A phenylalanine near the C-terminus of FliW, a flagellar assembly factor from Clostridium botulinum, lies among aromatic side chains from the helices of a 75-residue minibinder. It belongs to a broad site that mixes hydrophobic patches with acidic loops.

The target sequence: MKLNTKYHGCIEYEEKDVIYFQKGIPGFEELNKFIIFPVEDNEVFLVFHSIENEDIGIIVTSPFNIENNYEIQLEEEQITNLKLQDEKDALVLNTVTLDSDIDKITVNLRAPIIINIKEKIGEQIIINSDKYKVKHSLFKEEA

The starting binder: GIFFFSKSSVEKSASQKGVSEEEFYKGFAKLFAVYVKEGILSEDFLYQFLSYFDNDDYKELVKELKEYIKEYFKR

The predicted pose of the binder on its target:
């Protein structure tokens, strides 16, 4: 199967690579099927891309390389919905927003995407805490 | 129950390995080169990025980043 992306070329993928988001994601609730691939063999930045809409690809990255003390607690309902048997089965990714001013490039630390890598299902959750920002600057350090 | 995710817990699982500082900045170079070539970010943006490494400790890193960007623009 092939996906023609806007900025990352043509991506070949298999059925097993598809991750199902039953509720979609906030802002794209109608999109239920995504793949993840690296930006130019990148070990840090990946593309979270709809296979249902060629225009919808979002840059994501691990929050644990950005904020050493980043922590997420999942409640029983979230664990059940994601069919998580073990914490080791989860992949945690956060969305990156680019800007023409490098000091304004941000990662959304408040709404991680959680993926069960065994079951190939995911959900974007919202952390109910003031500890993390929606717009956490990647290049501008804050005290 | 509650599942708790931290840097140490995800690194133990090997589901998300940590990266070195060098790998982290190379990741940015690869990302930015794509969007500058596509016209989403200006060429001035690359100068902003590289200016973060203006000291002798990053001399070899800056050289590698510049070489990657130059090669990518030839594609």
């Amino acid at each position: 199967m092939k996906l023609n992306t806007k900025y990352h070329g043509c991506i070949e993928y298999e059925e097993k690579d598809v991750i199902y988001f039953q509720k979609g994601i906030p802002g794209f609730e109608e999109l239920n099927k995504f793949i993840i691939f690296p930006v130019e063999d990148n070990e840090v930045f990946l593309v979270f891309h709809s296979i249902e809409n060629e225009d919808i690809g979002i840059i994501v990255t691990s929050p644990f390389n950005i904020e050493n003390n980043y922590e997420i607690q999942l409640e029983e309902e979230q664990i059940t919905n994601l069919k998580l048997q073990d914490e080791k089965d989860a992949l945690v990714l956060n969305t990156v927003t680019l800007d023409s001013d490098i000091d304004k490039i941000t990662v959304n630390l408040r709404a991680p995407i959680i993926i069960n890598i065994k079951e190939k299902i995911g959900e974007q959750i919202i952390i109910n805490s003031d500890k993390y920002k929606v717009k956490h600057s990647l290049f501008k350090e804050e005290a | 129950g509650i599942f708790f995710f931290s840097k140490s817990s995800v690194e133990k699982s090997a589901s998300q390995k940590g990266v070195s500082e060098e790998e982290f900045y190379k990741g940015f170079a690869k990302l930015f080169a794509v969007y500058v070539k596509e016209g989403i970010l200006s060429e001035d943006f690359l100068y902003q990025f590289l200016s973060y490494f203006d000291n002798d400790d990053y001399k070899e890193l800056v050289k590698e980043l510049k070489e990657y960007i130059k090669e990518y623009f030839k594609r």

That phenylalanine is the target's F139. The binder's N-terminal loop pairs with the backbone of target I72 and L74, helix 1 lies against target F64, helix 2 covers target F45 and I59, and helix 3 meets target I102. All structures here are models, and the effect of each edit on binding is calculated, not measured. Each step edits the reference, meaning the best design so far.

Q: What does G1→Y + V10→W + E38→W do to the starting binder?

A: It is predicted to be tolerated, with no gain, so the reference stays. In the N-terminal loop, Y1 adds packing against target E76 and I79. W10 extends beyond target F64 to S62 and N65, while W38 stays on target Y7 and hydrogen-bonds to its backbone. The binder's F3 loses target L84 and Q85, which may offset these additions.

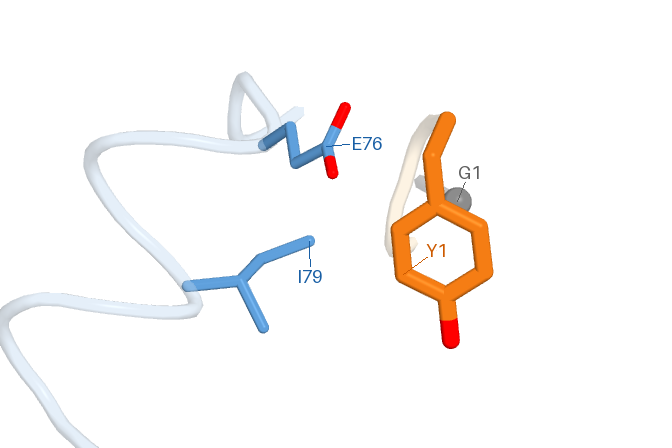
G1→Y beside target E76 and I79, with the old residue gray, the new one orange and target residues blue. Throughout, dashed lines are the polar contacts of just the one model drawn; some don't hold up in repeat predictions, and the text doesn't count them.

Q: How does G1→H + F3→I fare?

A: Predicted affinity decreases, and the edits are dropped. I3 keeps the backbone pairing with target L74 and still meets I79 and E87, but no longer reaches L84, Q85 or D86. H1 adds packing on target E76. The lost coverage could be the cost, though this step does not separate the two edits.

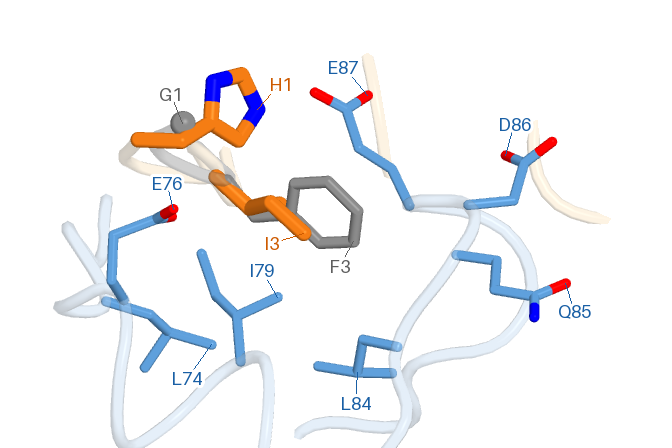
G1→H + F3→I, with target L74, E76, I79 and L84 through E87.

Q: What about S13→Y + I40→M + Y72→H?

A: The calculation disfavors it. S13 rested on target K88, whereas Y13 only grazes E87, and H72 in helix 4 gives up the tyrosine's contact with target E40. M40 remains on target Y7. The binder also shifts, and its N-terminus pairs with a different stretch of target backbone, so blame is hard to place.

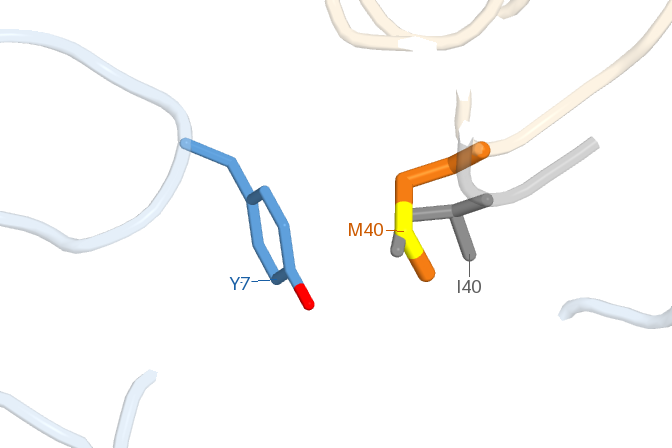
I40→M next to target Y7.

Q: What follows from I2→K + F3→I?

A: Predicted affinity increases slightly, and this becomes the reference. K2 only brushes target Q73, where I2 was packed. This time I3 settles among target L74, I79, L84, D86 and E87, and the nearby binder F5 reaches target I114. A branched aliphatic residue plausibly suits this leucine and isoleucine patch, but step 2 suggests that its fit depends on its neighbors.

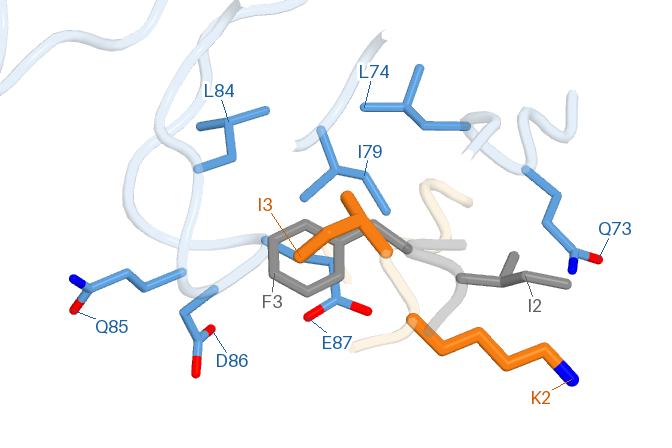
I2→K + F3→I, with target Q73, L74, I79 and L84 through E87.

Q: Where does G1→H + I40→V + D56→K lead?

A: Predicted affinity is about unchanged, and the reference holds. H1 lies on target I79 and hydrogen-bonds to the L84 backbone, V40 retains target Y7, and K56 forms a new salt bridge with target E141. Meanwhile, binder F32 leaves target F139, and binder Q48 loses its bonds to the backbone of target S100 and I102. Gains and losses appear to cancel.

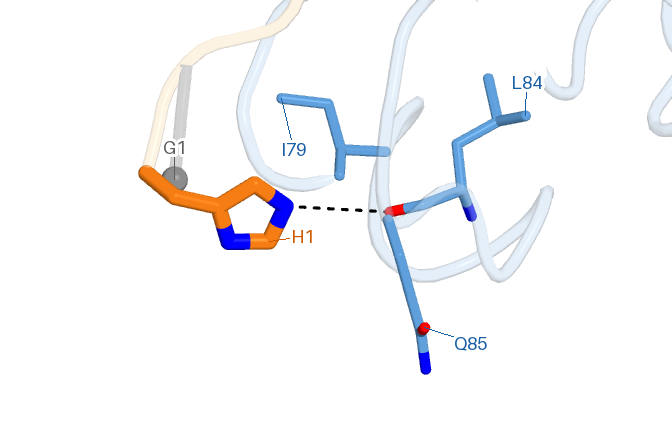
G1→H near target I79, L84 and Q85.

Q: How does the calculation treat K7→Q + S15→W + K17→T?

A: The set is predicted to be damaging. S15 hydrogen-bonded to the backbone of target A90; the much larger W15 lies instead against target E43 through L46 and S62. Q7 stays by target F64 and N68, and position 17 makes little contact either way. Binder I3 loses its backbone pairing with target L74, suggesting that making room for tryptophan disturbs the N-terminal loop.

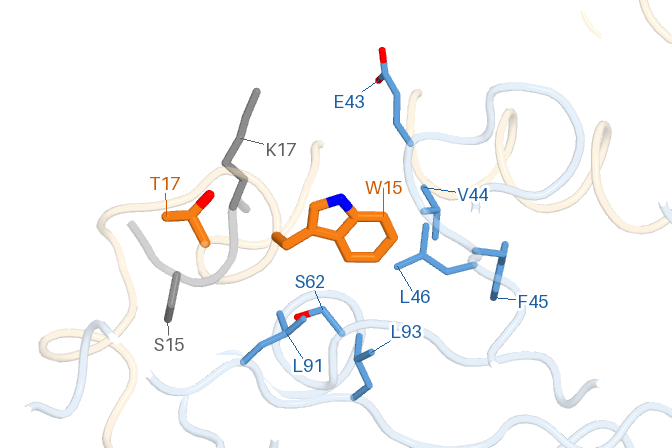
S15→W + K17→T, with the old binder superposed on the new pose, near target E43 through L46, S62, L91 and L93.

Q: What happens with F28→K + I40→N?

A: Predicted affinity decreases. In helix 2, F28 lay among target F45, L138 and F139. K28 hydrogen-bonds to the L138 backbone but loses F139, and N40 adds a hydrogen bond to target Y7. These bonds probably do not repay the cost of placing polar groups against nonpolar surfaces.

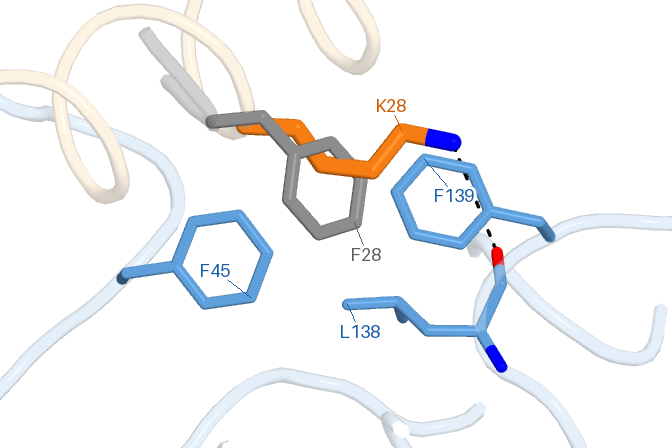
F28→K among target F45, L138 and F139.

Q: And F4→R + F28→L + V34→I?

A: These edits are predicted to be tolerated, but are not carried forward. R4 remains against target E71 and Q73, adding a salt bridge to the former and a hydrogen bond to the latter. L28 keeps the phenylalanine's hydrophobic partners, and I34 reaches beyond target E40 to Y7 and H8. The contacts do not explain why no gain follows.

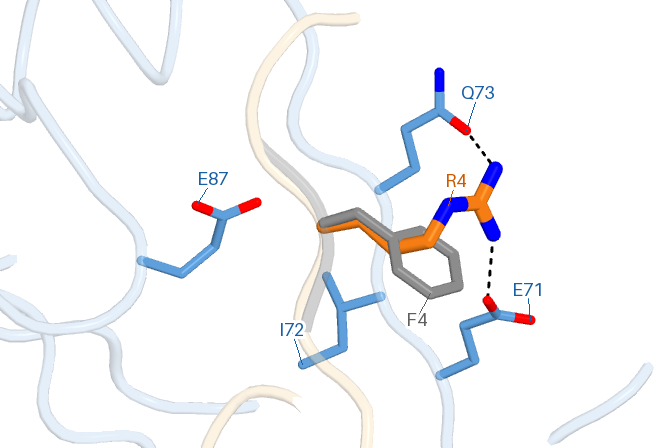
F4→R with target E71, I72, Q73 and E87.

Q: What is the effect of I3→F + G27→N + F28→M?

A: It is disfavored by the calculation. F3 keeps the backbone bond to target L74 but loses isoleucine's packing there, and binder F5 leaves target I114. N27 adds contacts along target N42 to V44, while M28 keeps the partners F28 had. Undoing the fit found in step 4 may contribute, as may either helix 2 edit.

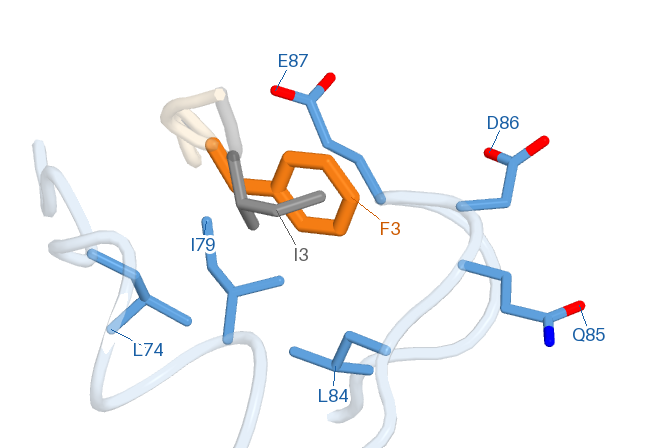
I3→F with target L74, I79 and L84 through E87.

Q: How does V19→M + Y35→M compare with the reference?

A: The pair is predicted to be damaging. M19 meets target V44 and N65 just as valine did. Y35 lay against target Y7, H8, I59 and L98 and hydrogen-bonded to H8, but M35 retains only L98. Losing the ring and its hydroxyl is the likelier cause.

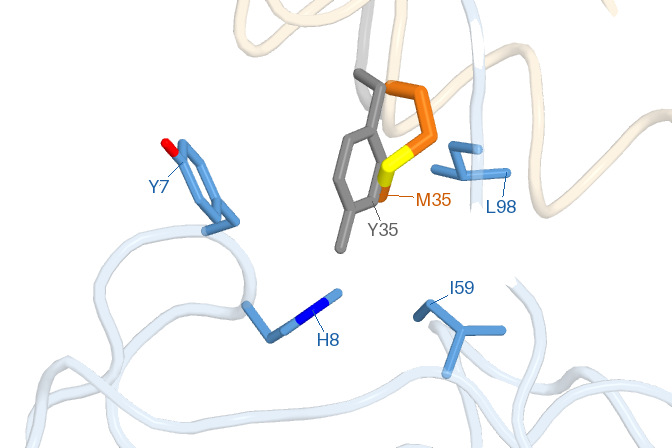
Y35→M with target Y7, H8, I59 and L98.

Q: What comes of F4→R + S6→T + G18→I?

A: Predicted affinity increases, giving a new reference. R4 gives up contacts with target Q73 and E87 but forms a salt bridge with E71. T6 now rests on target E71 and I18 on target F64, where their predecessors made only faint contact. Since R4 came with no net gain in step 8, this added packing may matter as much as the charge.

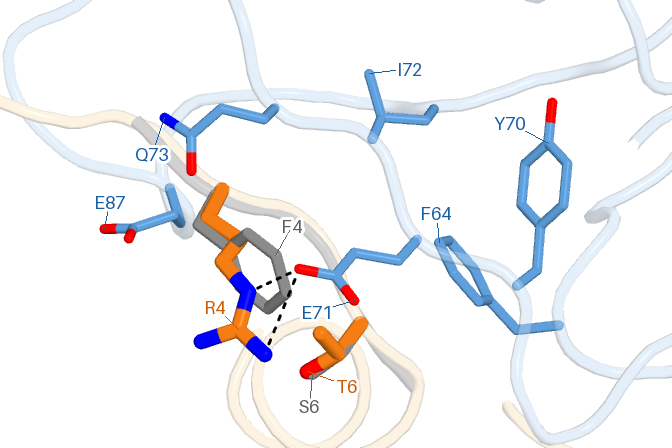
F4→R + S6→T near target F64, Y70 through Q73, and E87.

Q: What does F28→L + I40→V do?

A: It is predicted to be advantageous, and both edits join the reference. L28 holds target F45 and F139 but releases L138, while binder F24 gains target F45 and L138. V40 stays on target Y7. A smaller hydrophobe at 28 may let its helical neighbor settle closer. Each edit appeared earlier in a neutral set, so context seems to count.

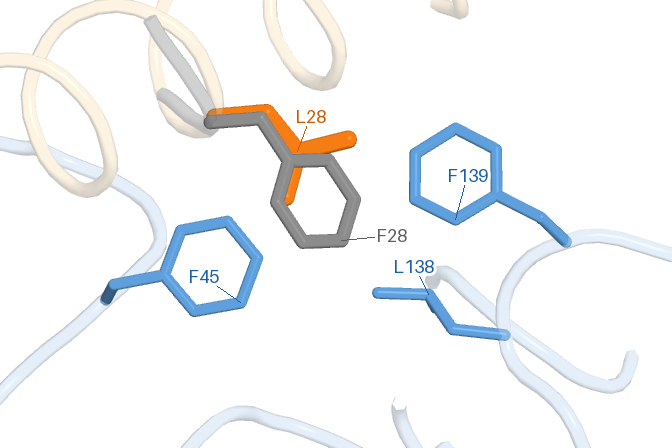
F28→L among target F45, L138 and F139.

Q: How about K2→I + V10→I?

A: Predicted affinity holds roughly steady, and the reference is kept. I2 restores packing on target Q73, and I10 meets target F64 as valine did, while binder I3 loses target L84. Extra hydrophobic surface here seems to buy little.

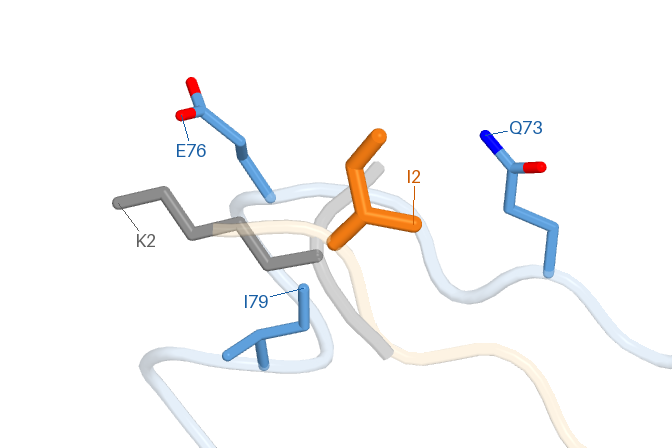
K2→I beside target Q73, E76 and I79.

Q: What results from V10→A + G27→S + F45→V?

A: The calculation favors it, and it becomes the reference. A10 still touches target F64. S27 keeps the backbone bond to target N42 and adds packing on target V44 and F45. In helix 3, the binder's V45 retains target S100 and I102 but loses I105. Serine may fill a small gap left by glycine, although no single edit can be credited.

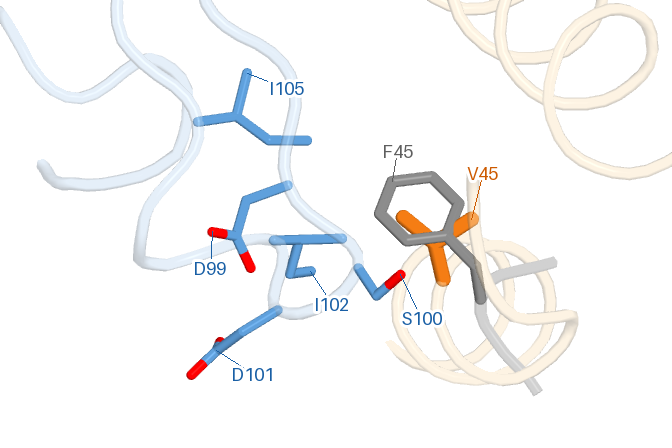
Binder F45→V with target D99 through I102, and I105.

Q: How does L41→H + Y68→F fare?

A: Predicted affinity decreases sharply. In the loop after helix 2, L41 lay on target L98 and D99, whereas H41 merely skims S100. In helix 4, Y68 hydrogen-bonded to target D41, but F68, lacking the hydroxyl, has no lasting contact. Binder Y35 also loses target H8, so several anchors seem to loosen together.

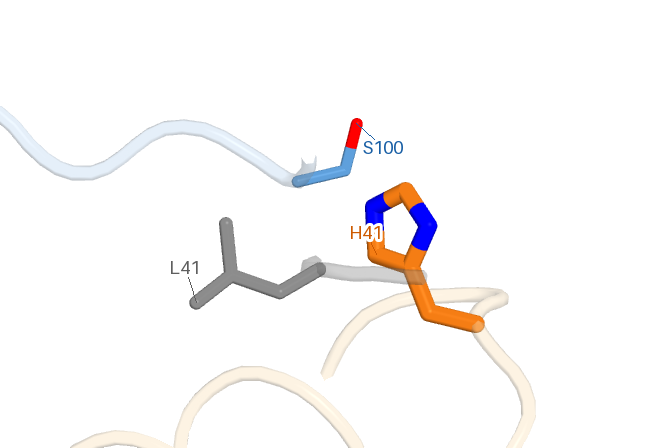
L41→H near target S100, with the old binder superposed on the new pose.

The best design is the reference from step 14, which the calculation favors far above the start. It carries I2→K + F3→I + F4→R + S6→T + V10→A + G18→I + G27→S + F28→L + I40→V + F45→V.

Its sequence: GKIRFTKSSAEKSASQKIVSEEEFYKSLAKLFAVYVKEGVLSEDVLYQFLSYFDNDDYKELVKELKEYIKEYFKR

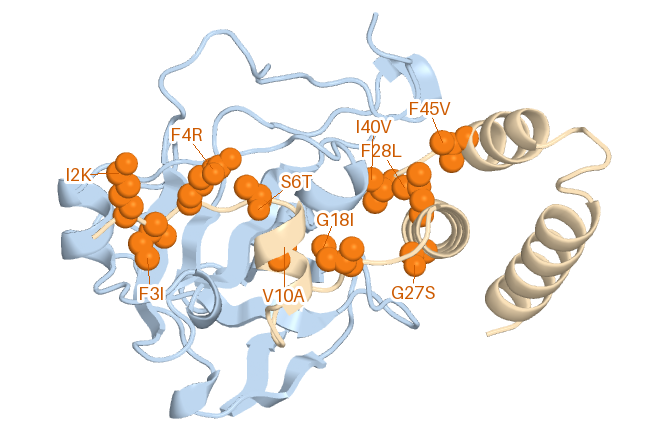
The final complex, with the target pale blue, the binder pale orange and side chains that differ from the start as orange spheres.

Against FliW, the predictions favor an N-terminal loop paired with the backbone of target I72 and L74, with binder I3 and F5 in the adjoining hydrophobic patch and a positive R4 beside target E71. In helix 2, they favor hydrophobic F24, L28, L31 and F32 across the surface around target F45 and F139, a small serine at 27, and Y35 bonded to target H8. Beyond it, they favor aliphatic V40, L41 and V45 against target Y7, L98 and I102 respectively, and tyrosines at 68 and 72 facing target D41 and E40.

Because the edits came in groups, the cautions are inferences. The predictions argue against a bulky residue at 15, a charge at 28, polar replacements at 40 or 41, and loss of the tyrosines at 35, 68 or 72. Added bulk is no guarantee of a gain: the favored side chains fill gaps while leaving the backbone pairing and the existing anchors in place.